# A nanobody interface on a MerR family regulator

The target is a MerR family transcriptional regulator from Limisphaerales, possibly a single domain of it: MTQSPCDSPLVALDGYEPGPELLHSIEAAARMTHVPRRLIALYCRHGLVAPVMDPEAGGWFFNDDGIRALRRIEHLRLMCGMNFTAIRLVLELLDEVERLQRELRFLRRR

The starting binder is a nanobody (VHH): QVQLQESGGGLVQPGGSLRLSCAASGDNFSNYVMGWYRQAPGHQRELVAVKASLGRPNYTESVKGRFTISRDNARKMVYLQMNSLKPEDTAVYYCNALRFLNGYDVDDTEEYWGQGTQVTVSS

Modelled complex:
């Protein structure tokens, strides 16, 4: 009946159509992703998501890629039951797949 | 238990380069995310770069393309190659080791810091 949350780990790859870059504060990111601010900071320090630093504000900000990464981490953790070592590996592999897909599109257009 | 010792800081002209080193002692070096942080006077300590044993490093945006973090698990060393240095890179740079103790509990985190090494970029 209902699809298991772990049946498609590629759900974390949802559409990748960048619009104008919008920066979200860590507080806004927490509201948007339902990830507590403290966990977002820990994920950044553990290398699971890359923040954008705003020198004028002196704080951490996140673009759309960062928001998507946070949602991906929480999906893998809560819905797929992965430990953080596994999550790190999956995130790295997904990034590499995305990079290779972009490279293939470029080469195919040339 | 991990102890971290930084070296390689100094005075350099804008546009110059420095390579910071961090020697780690203790077990399980490969299980830590190694990182470089920096703190300028009057500012909060900020993340510069992190590197787990596997995968790509992550950098704060202001240093992308100029700084490179690397690690040598066999020698328990972490490096930060800093190129095209700017006056705003002036800070004390700290080595950091961080890991999840329980891979399912974010609150079970183990963390160690070095003593810091001063980097000054001045004309």
């Amino acid at each position: 009946m209902t699809q298991s949350p772990c049946d498609s780990p590629l759900v974390a790859l949802d559409g990748y159509e960048p619009g104008p870059e919008l920066l979200h504060s860590i507080e806004a990111a927490a509201r948007m992703t339902h990830v507590p601010r403290r966990l977002i900071a820990l994920y950044c320090r553990h290398g699971l998501v890359a923040p954008v630093m705003d020198p004028e504000a002196g704080g951490w900000f996140f673009n759309d890629d960062g928001i998507r990464a946070l949602r991906r981490i929480e999906h893998l953790r809560l819905m797929c039951g992965m430990n953080f070592t596994a999550i790190r590996l999956v995130l790295e592999l997904l990034d590499e797949v995305e990079r290779l897909q972009r490279e293939l599109r470029f080469l195919r257009r040339r | 238990q991990v102890q971290l010792q930084e070296s390689g800081g100094g005075l350099v002209q804008p546009g110059g380069s420095l390579r910071l080193s961090c020697a780690a002692s203790g077990d399980n070096f490969s299980n830590y995310v190694m990182g470089w942080y920096r703190q300028a006077p009057g500012h909060q300590r900020e993340l510069v770069a992190v590197k787990a044993s596997l995968g790509r490093p992550n950098y704060t945006e202001s240093v992308k393309g100029r700084f490179t973090i690397s690690r040598d698990n066999a020698r328990k060393m972490v490096y930060l190659q800093m190129n095209s240095l700017k006056p705003e890179d002036t800070a004390v740079y700290y080595c950091n080791a961080l890991r999840f103790l329980n891979g399912y509990d974010v609150d079970d985190t183990e963390e160690y810091w070095g003593q810091g090494t001063q980097v000054t970029v001045s004309s």

The site is mostly helical. One stretch of the target presents R38, L39, L42, R45 and H46, and another presents F84, T85, R88, L89 and E92, so hydrophobic and charged side chains are interspersed. The nanobody initially reaches both stretches through its CDR2 and CDR3 loops, while its framework residues Y37 and L47 meet target R45 and W60, respectively.

All structures and binding changes described here are computed rather than measured. Residues are numbered sequentially along each chain, not by an antibody scheme. Each step mutates the running best, initially the starting nanobody, and mutations are always in the binder.

## CDR2 and CDR3 across the site

Step 1 combines G55L and R99V. The backbone of G55 hydrogen-bonds to target E92, while R99 only grazes target H46. The variant scores far below the running best and cannot be placed on the target with confidence. Glycine may allow a CDR2 turn that leucine resists, although either mutation could be responsible.

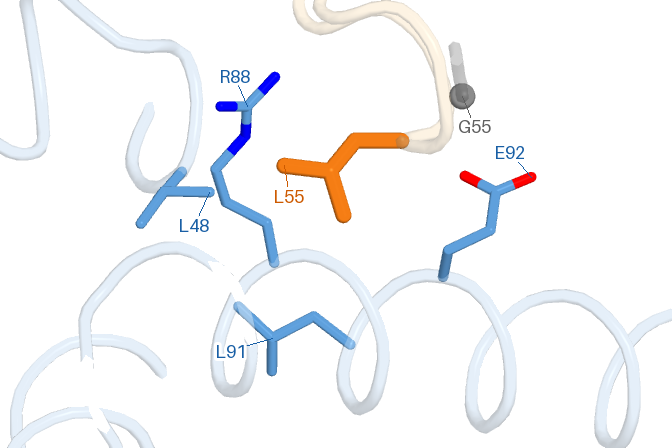
G55L near target L48, R88, L91 and E92, with the old side chain in gray, the new one in orange and target residues in blue. Here and below, any dashes link polar atoms that lie close in one sampled model; the description keeps to bonds found in a majority of the models.

Step 2 makes F100E and T109V. F100 rests against target H46 and F84, and T109 lightly brushes the same histidine. Computed binding is essentially unchanged, so neither mutation is kept. E100 stays against target F84 and hydrogen-bonds to its backbone, and V109 meets target L42. Binder G103 and Y104, however, lose their contacts with target M82, N83 and F84, so gains and losses may cancel.

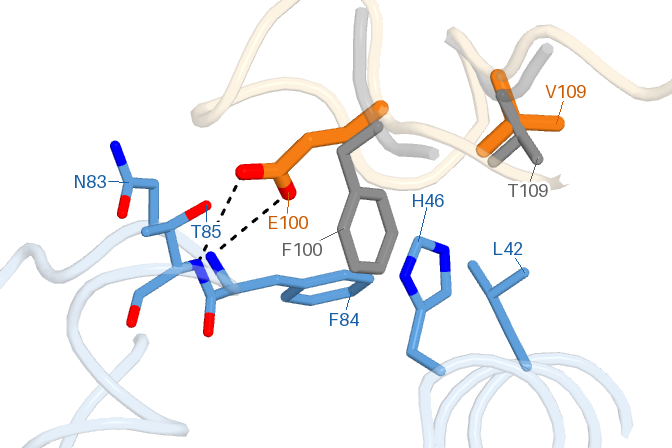
F100E and T109V with target L42, H46, N83, F84 and T85.

Step 3 introduces N58L and E111W. N58 hydrogen-bonds to the backbone of target G47 and lies against target A50, while E111 forms a salt bridge with target R45. The variant is predicted to bind more weakly, and its orientation is uncertain. Both mutations replace a polar partner with a hydrophobic side chain, which plausibly accounts for the loss.

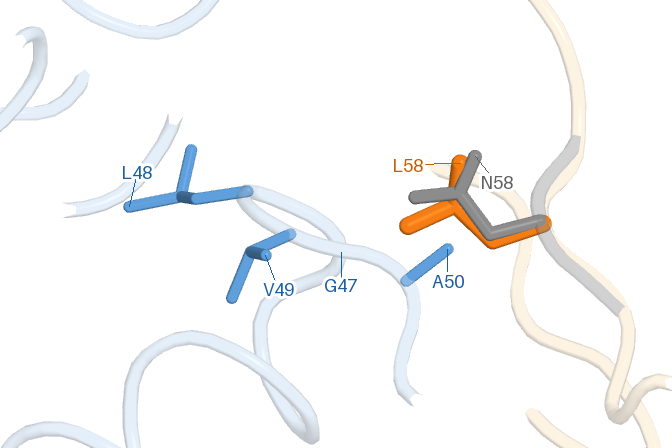
N58L beside target G47, L48, V49 and A50, with the variant laid onto the earlier design's pose.

Step 4 pairs L54S with G103A. L54 makes only glancing contact with target E92, and G103 shares a backbone hydrogen bond with target F84. Computed binding goes down, and no reliable complex emerges. Alanine may restrict the CDR3 backbone, but its effect cannot be separated from that of removing the leucine.

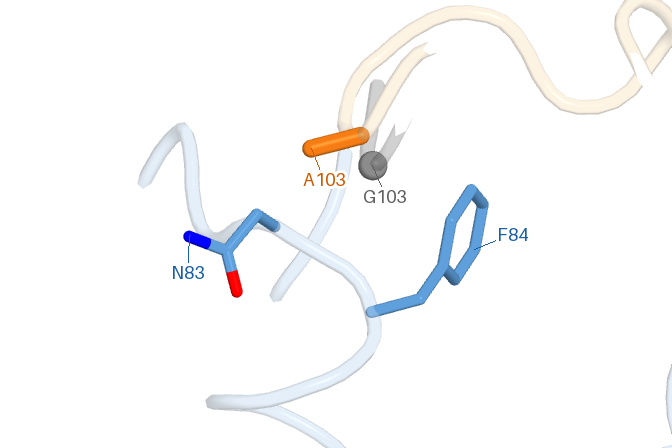
G103A beside target N83 and F84.

Step 5 tests T109V alone, at a threonine on the fringe of target H46. It scores below the running best, which is still the starting nanobody. There is no dependable pose to explain why exchanging a hydroxyl for a methyl group is unfavorable in this loop.

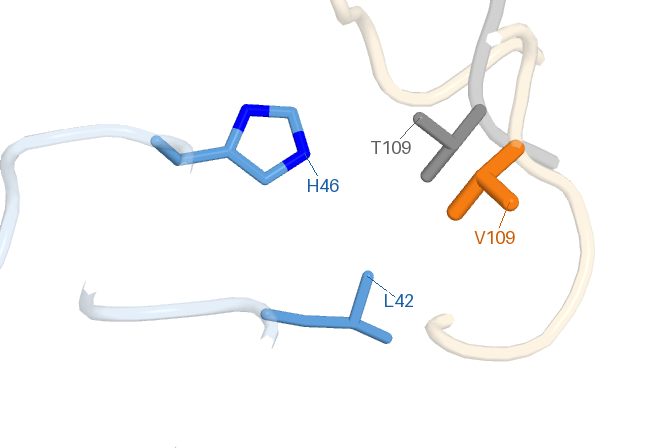
T109V near target L42 and H46.

## CDR3 around target L42, H46 and F84

Step 6 combines F100E and L101M. F100 lies against target H46 and F84, whereas L101 has no consistent partner. Computed binding goes up, and the variant becomes the running best.

The pose shifts. M101 now occupies the patch formed by target L42, H46 and F84, while E100 hydrogen-bonds to target T85 and forms a salt bridge with target R88. Binder H43 gains a hydrogen bond to the backbone of target P55, and binder G103 and Y104 give up their original contacts. The mutations appear to divide the work, with flexible methionine covering the hydrophobic surface and glutamate free to reach a positive charge.

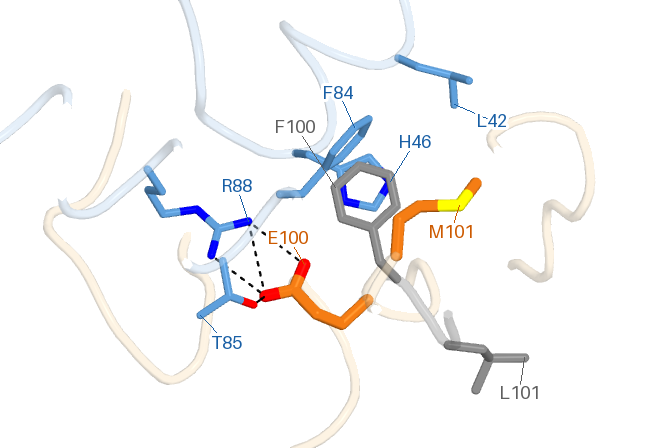
F100E and L101M with target L42, H46, F84, T85 and R88.

Step 7 makes M101L and D107E, altering the methionine on that patch and an aspartate paired with target R38. The variant scores below the running best. E107 preserves the salt bridge, but L101 has no lasting contact, and binder E100 leaves target R88 for target F84. This suggests that branched leucine cannot support the arrangement that methionine does, although D107E may contribute.

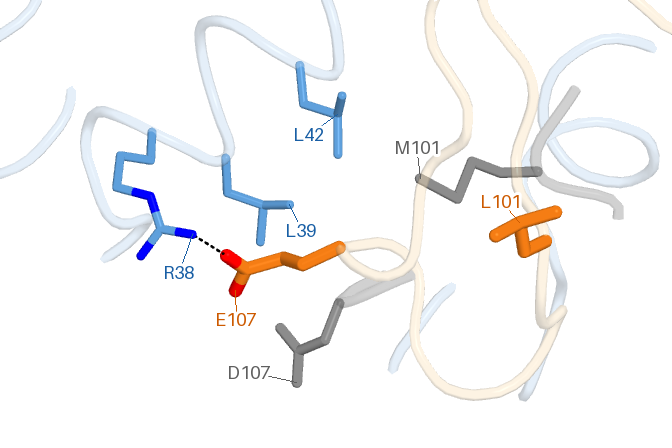
M101L and D107E with target R38, L39 and L42, with the old binder laid onto the new pose.

Step 8 introduces L54K and R99N. L54 skims target T85, R88 and L89, and R99 sits at the edge of target H46. The predicted binding is weaker, and the pair is dropped. Both new side chains remain peripheral, while binder N96 loses a hydrogen bond to target R45. K54 lies near target R88, so charge repulsion is one possible cause.

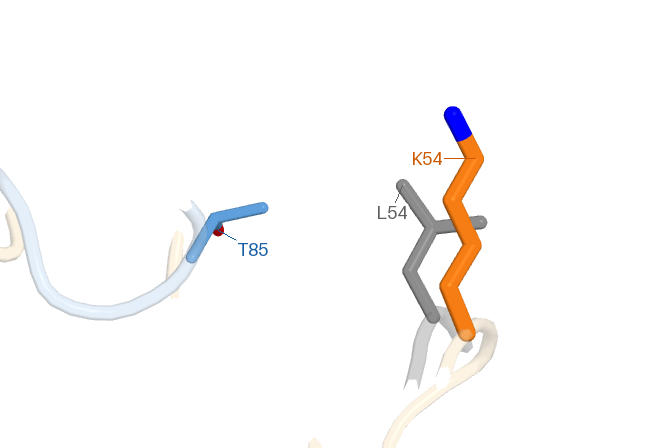
L54K near target T85.

Step 9 pairs R99K with N102D. R99 still only grazes target H46, and N102 hydrogen-bonds to target T85. The variant scores above the running best, and both mutations are carried forward. K99 remains marginal, and D102 trades the hydrogen bond for faint contact with target M82 and N83. Binder R56 gains a salt bridge to target E92, while binder H43 loses its bond to target P55. An added negative charge may suit this arginine-rich site, but the contacts offer no clear explanation.

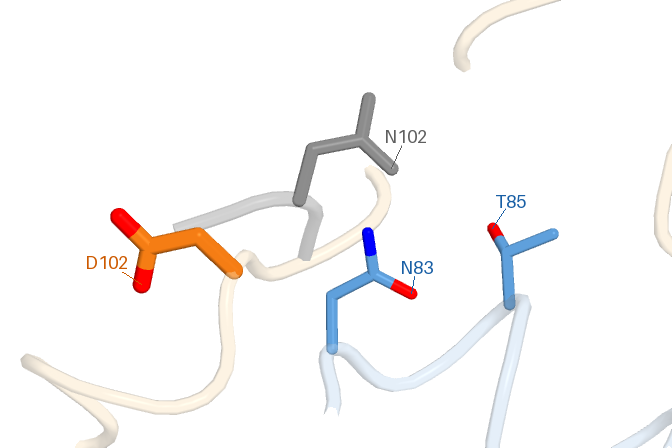
N102D with target N83 and T85.

Step 10 returns to T109V, now in a loop where the threonine hydrogen-bonds to target R38. The variant is predicted to bind more tightly and becomes the running best. V109 settles against target L42, although binder N96 loses its bond to target R45. The same mutation lowers computed binding in step 5, so its value depends on context. Valine probably helps once the loop has rearranged and binder M101 shares the same hydrophobic patch.

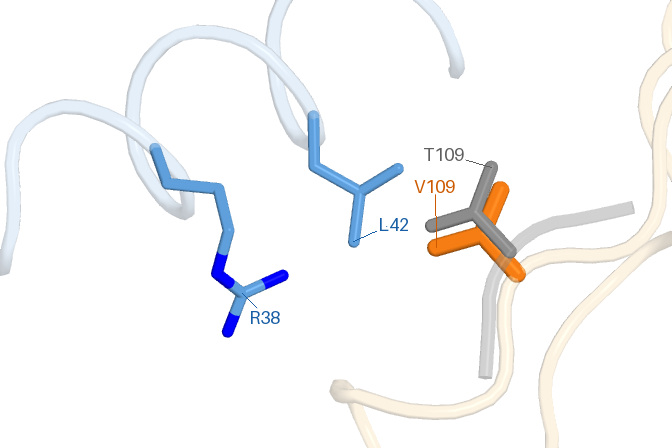
T109V with target R38 and L42.

## CDR3 and the surrounding target arginines

Step 11 makes L54W and G103F. L54 now rests on target L89, and the backbone of G103 hydrogen-bonds to target R77. Computed binding goes down sharply. Yet both contacts survive, F103 adds packing against target R77, G81 and M82, and binder N96 regains its bond to target R45. The contacts do not explain the fall, though bulky rings could strain either loop.

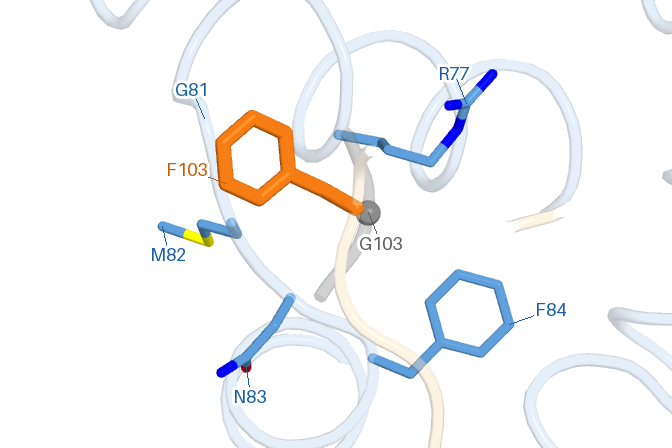
G103F among target R77, G81, M82, N83 and F84.

Step 12 combines L98H and M101G. L98 lies against target R45 and H46. M101 covers target L42, H46 and F84 and also shares a backbone hydrogen bond with that phenylalanine. The variant scores far below the running best, with no trustworthy placement on the target. Glycine removes the methionine side chain and histidine is more polar than leucine, so the pair likely dismantles the hydrophobic center of the interface.

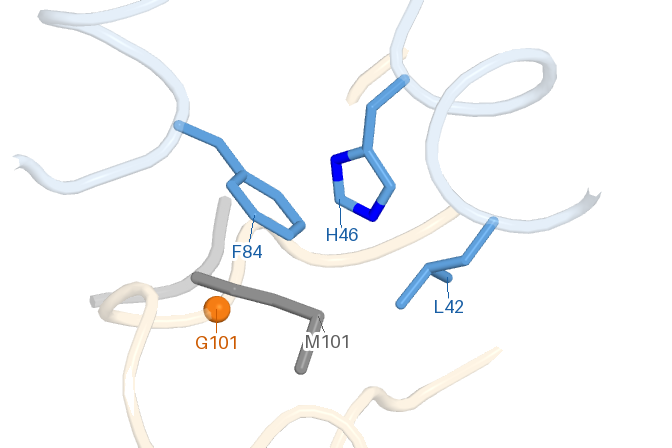
M101G with target L42, H46 and F84.

Step 13 tests E111P alone, replacing the glutamate that pairs with target R45. The variant is predicted to bind much more weakly. P111 finds no stable partner, binder Y37 also lets go of target R45, binder L54 leaves target L89, and binder M101 loses its backbone bond. New contacts with target C44, G47 and M53 do not compensate. The salt bridge appears to anchor the wider interface, although proline may also distort the base of CDR3.

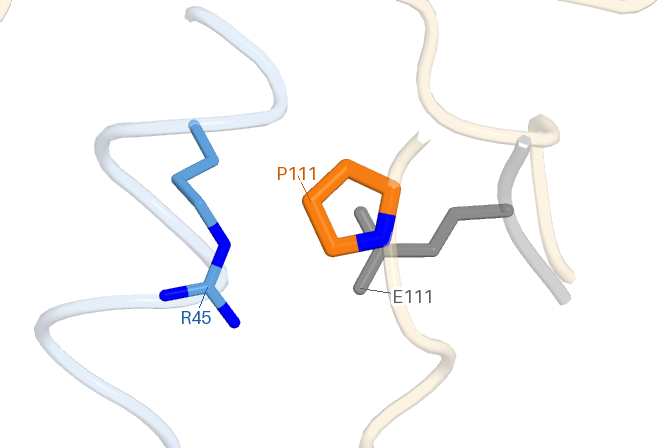
E111P beside target R45.

Step 14 introduces E100L and E111S. E100 engages target T85 and R88, and E111 engages target R45. Computed binding drops steeply. The nanobody adopts a different pose, with L100 against target C44, R45 and W60 and S111 against target M53. The two glutamates together probably help set its orientation.

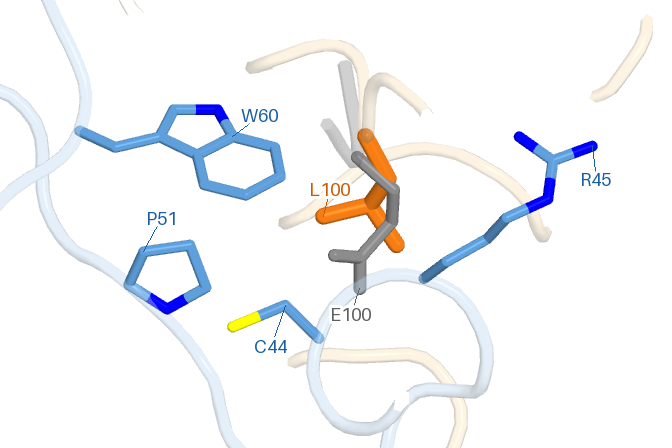
E100L with target C44, R45, P51 and W60, with the old binder laid onto the new pose.

Step 15 pairs E100V with M101P, changing the partner of target T85 and R88 along with the methionine on the hydrophobic patch. The result scores far below the running best, and its pose is unresolved. Valine cannot form the salt bridge, and proline lacks both methionine's reach and a backbone NH, so either could undo the arrangement.

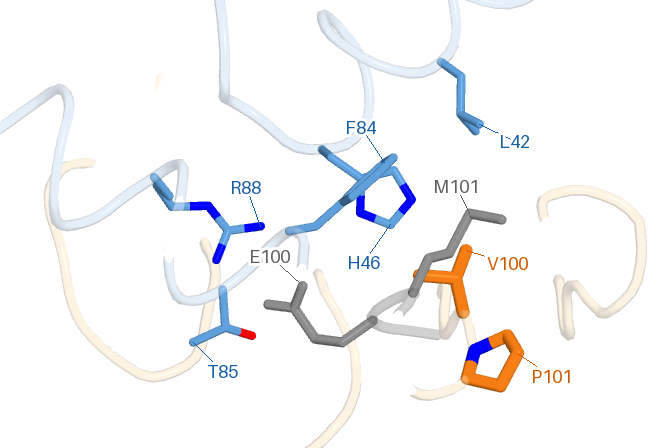
E100V and M101P with target L42, H46, F84, T85 and R88, with the variant laid onto the earlier design's pose.

Step 16 makes M101I and V106E. M101 spans target L42, H46 and F84, while V106 nestles against target L39, R77 and F84 and bonds through its backbone to target R38. Predicted binding is much weaker. I101 loses target L42 and the backbone bond to target F84. E106 retains only target R38 and L39, and binder G103 loses its bond to target R77. Isoleucine seems too short for its position and glutamate too polar, despite the nearby arginines, but their effects are not separated.

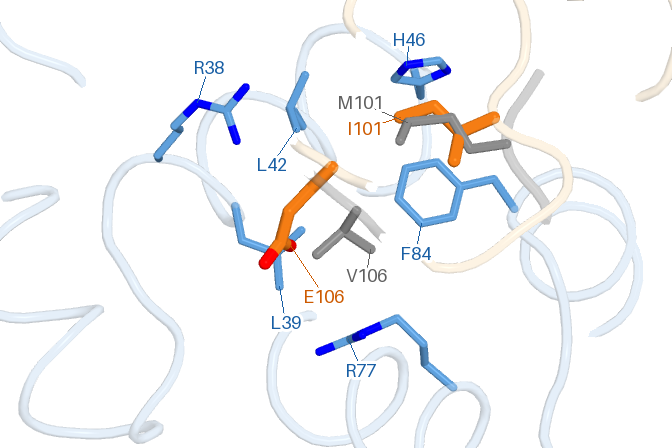
M101I and V106E with target R38, L39, L42, H46, R77 and F84.

## The interface as a whole

The best design comes from step 10 and carries R99K, F100E, L101M, N102D and T109V. It is predicted to bind far more tightly than the starting nanobody, and its interface is modelled with confidence.

Its sequence is: QVQLQESGGGLVQPGGSLRLSCAASGDNFSNYVMGWYRQAPGHQRELVAVKASLGRPNYTESVKGRFTISRDNARKMVYLQMNSLKPEDTAVYYCNALKEMDGYDVDDVEEYWGQGTQVTVSS

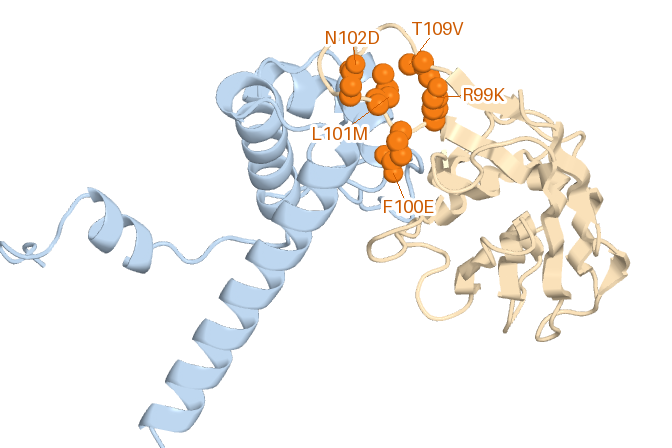
The whole final complex, with the target in pale blue, the binder in pale orange and side chains that differ from the start as orange spheres.

The predictions favor a CDR3 that covers target L39, L42, H46 and F84 with hydrophobic side chains. Long, flexible methionine suits binder position 101, supported by L98 and V106, and valine helps at 109 once the other retained mutations are present. Around this center, they favor acidic residues aligned with particular arginines: binder E100 with target R88, binder D107 with target R38, and binder E111, alongside Y37, with target R45. Binder K99 and D102 are favored as a pair, without a clear role in direct contact.

The predictions argue against removing the glutamates, shortening or branching the methionine, or putting polar side chains into the hydrophobic center. Every variant that replaces binder L54, G55 or G103 also has lower computed binding, even when it adds contacts. Most of these cautions rest on paired mutations, and the clearest evidence for preserving a single residue is at binder E111, opposite target R45.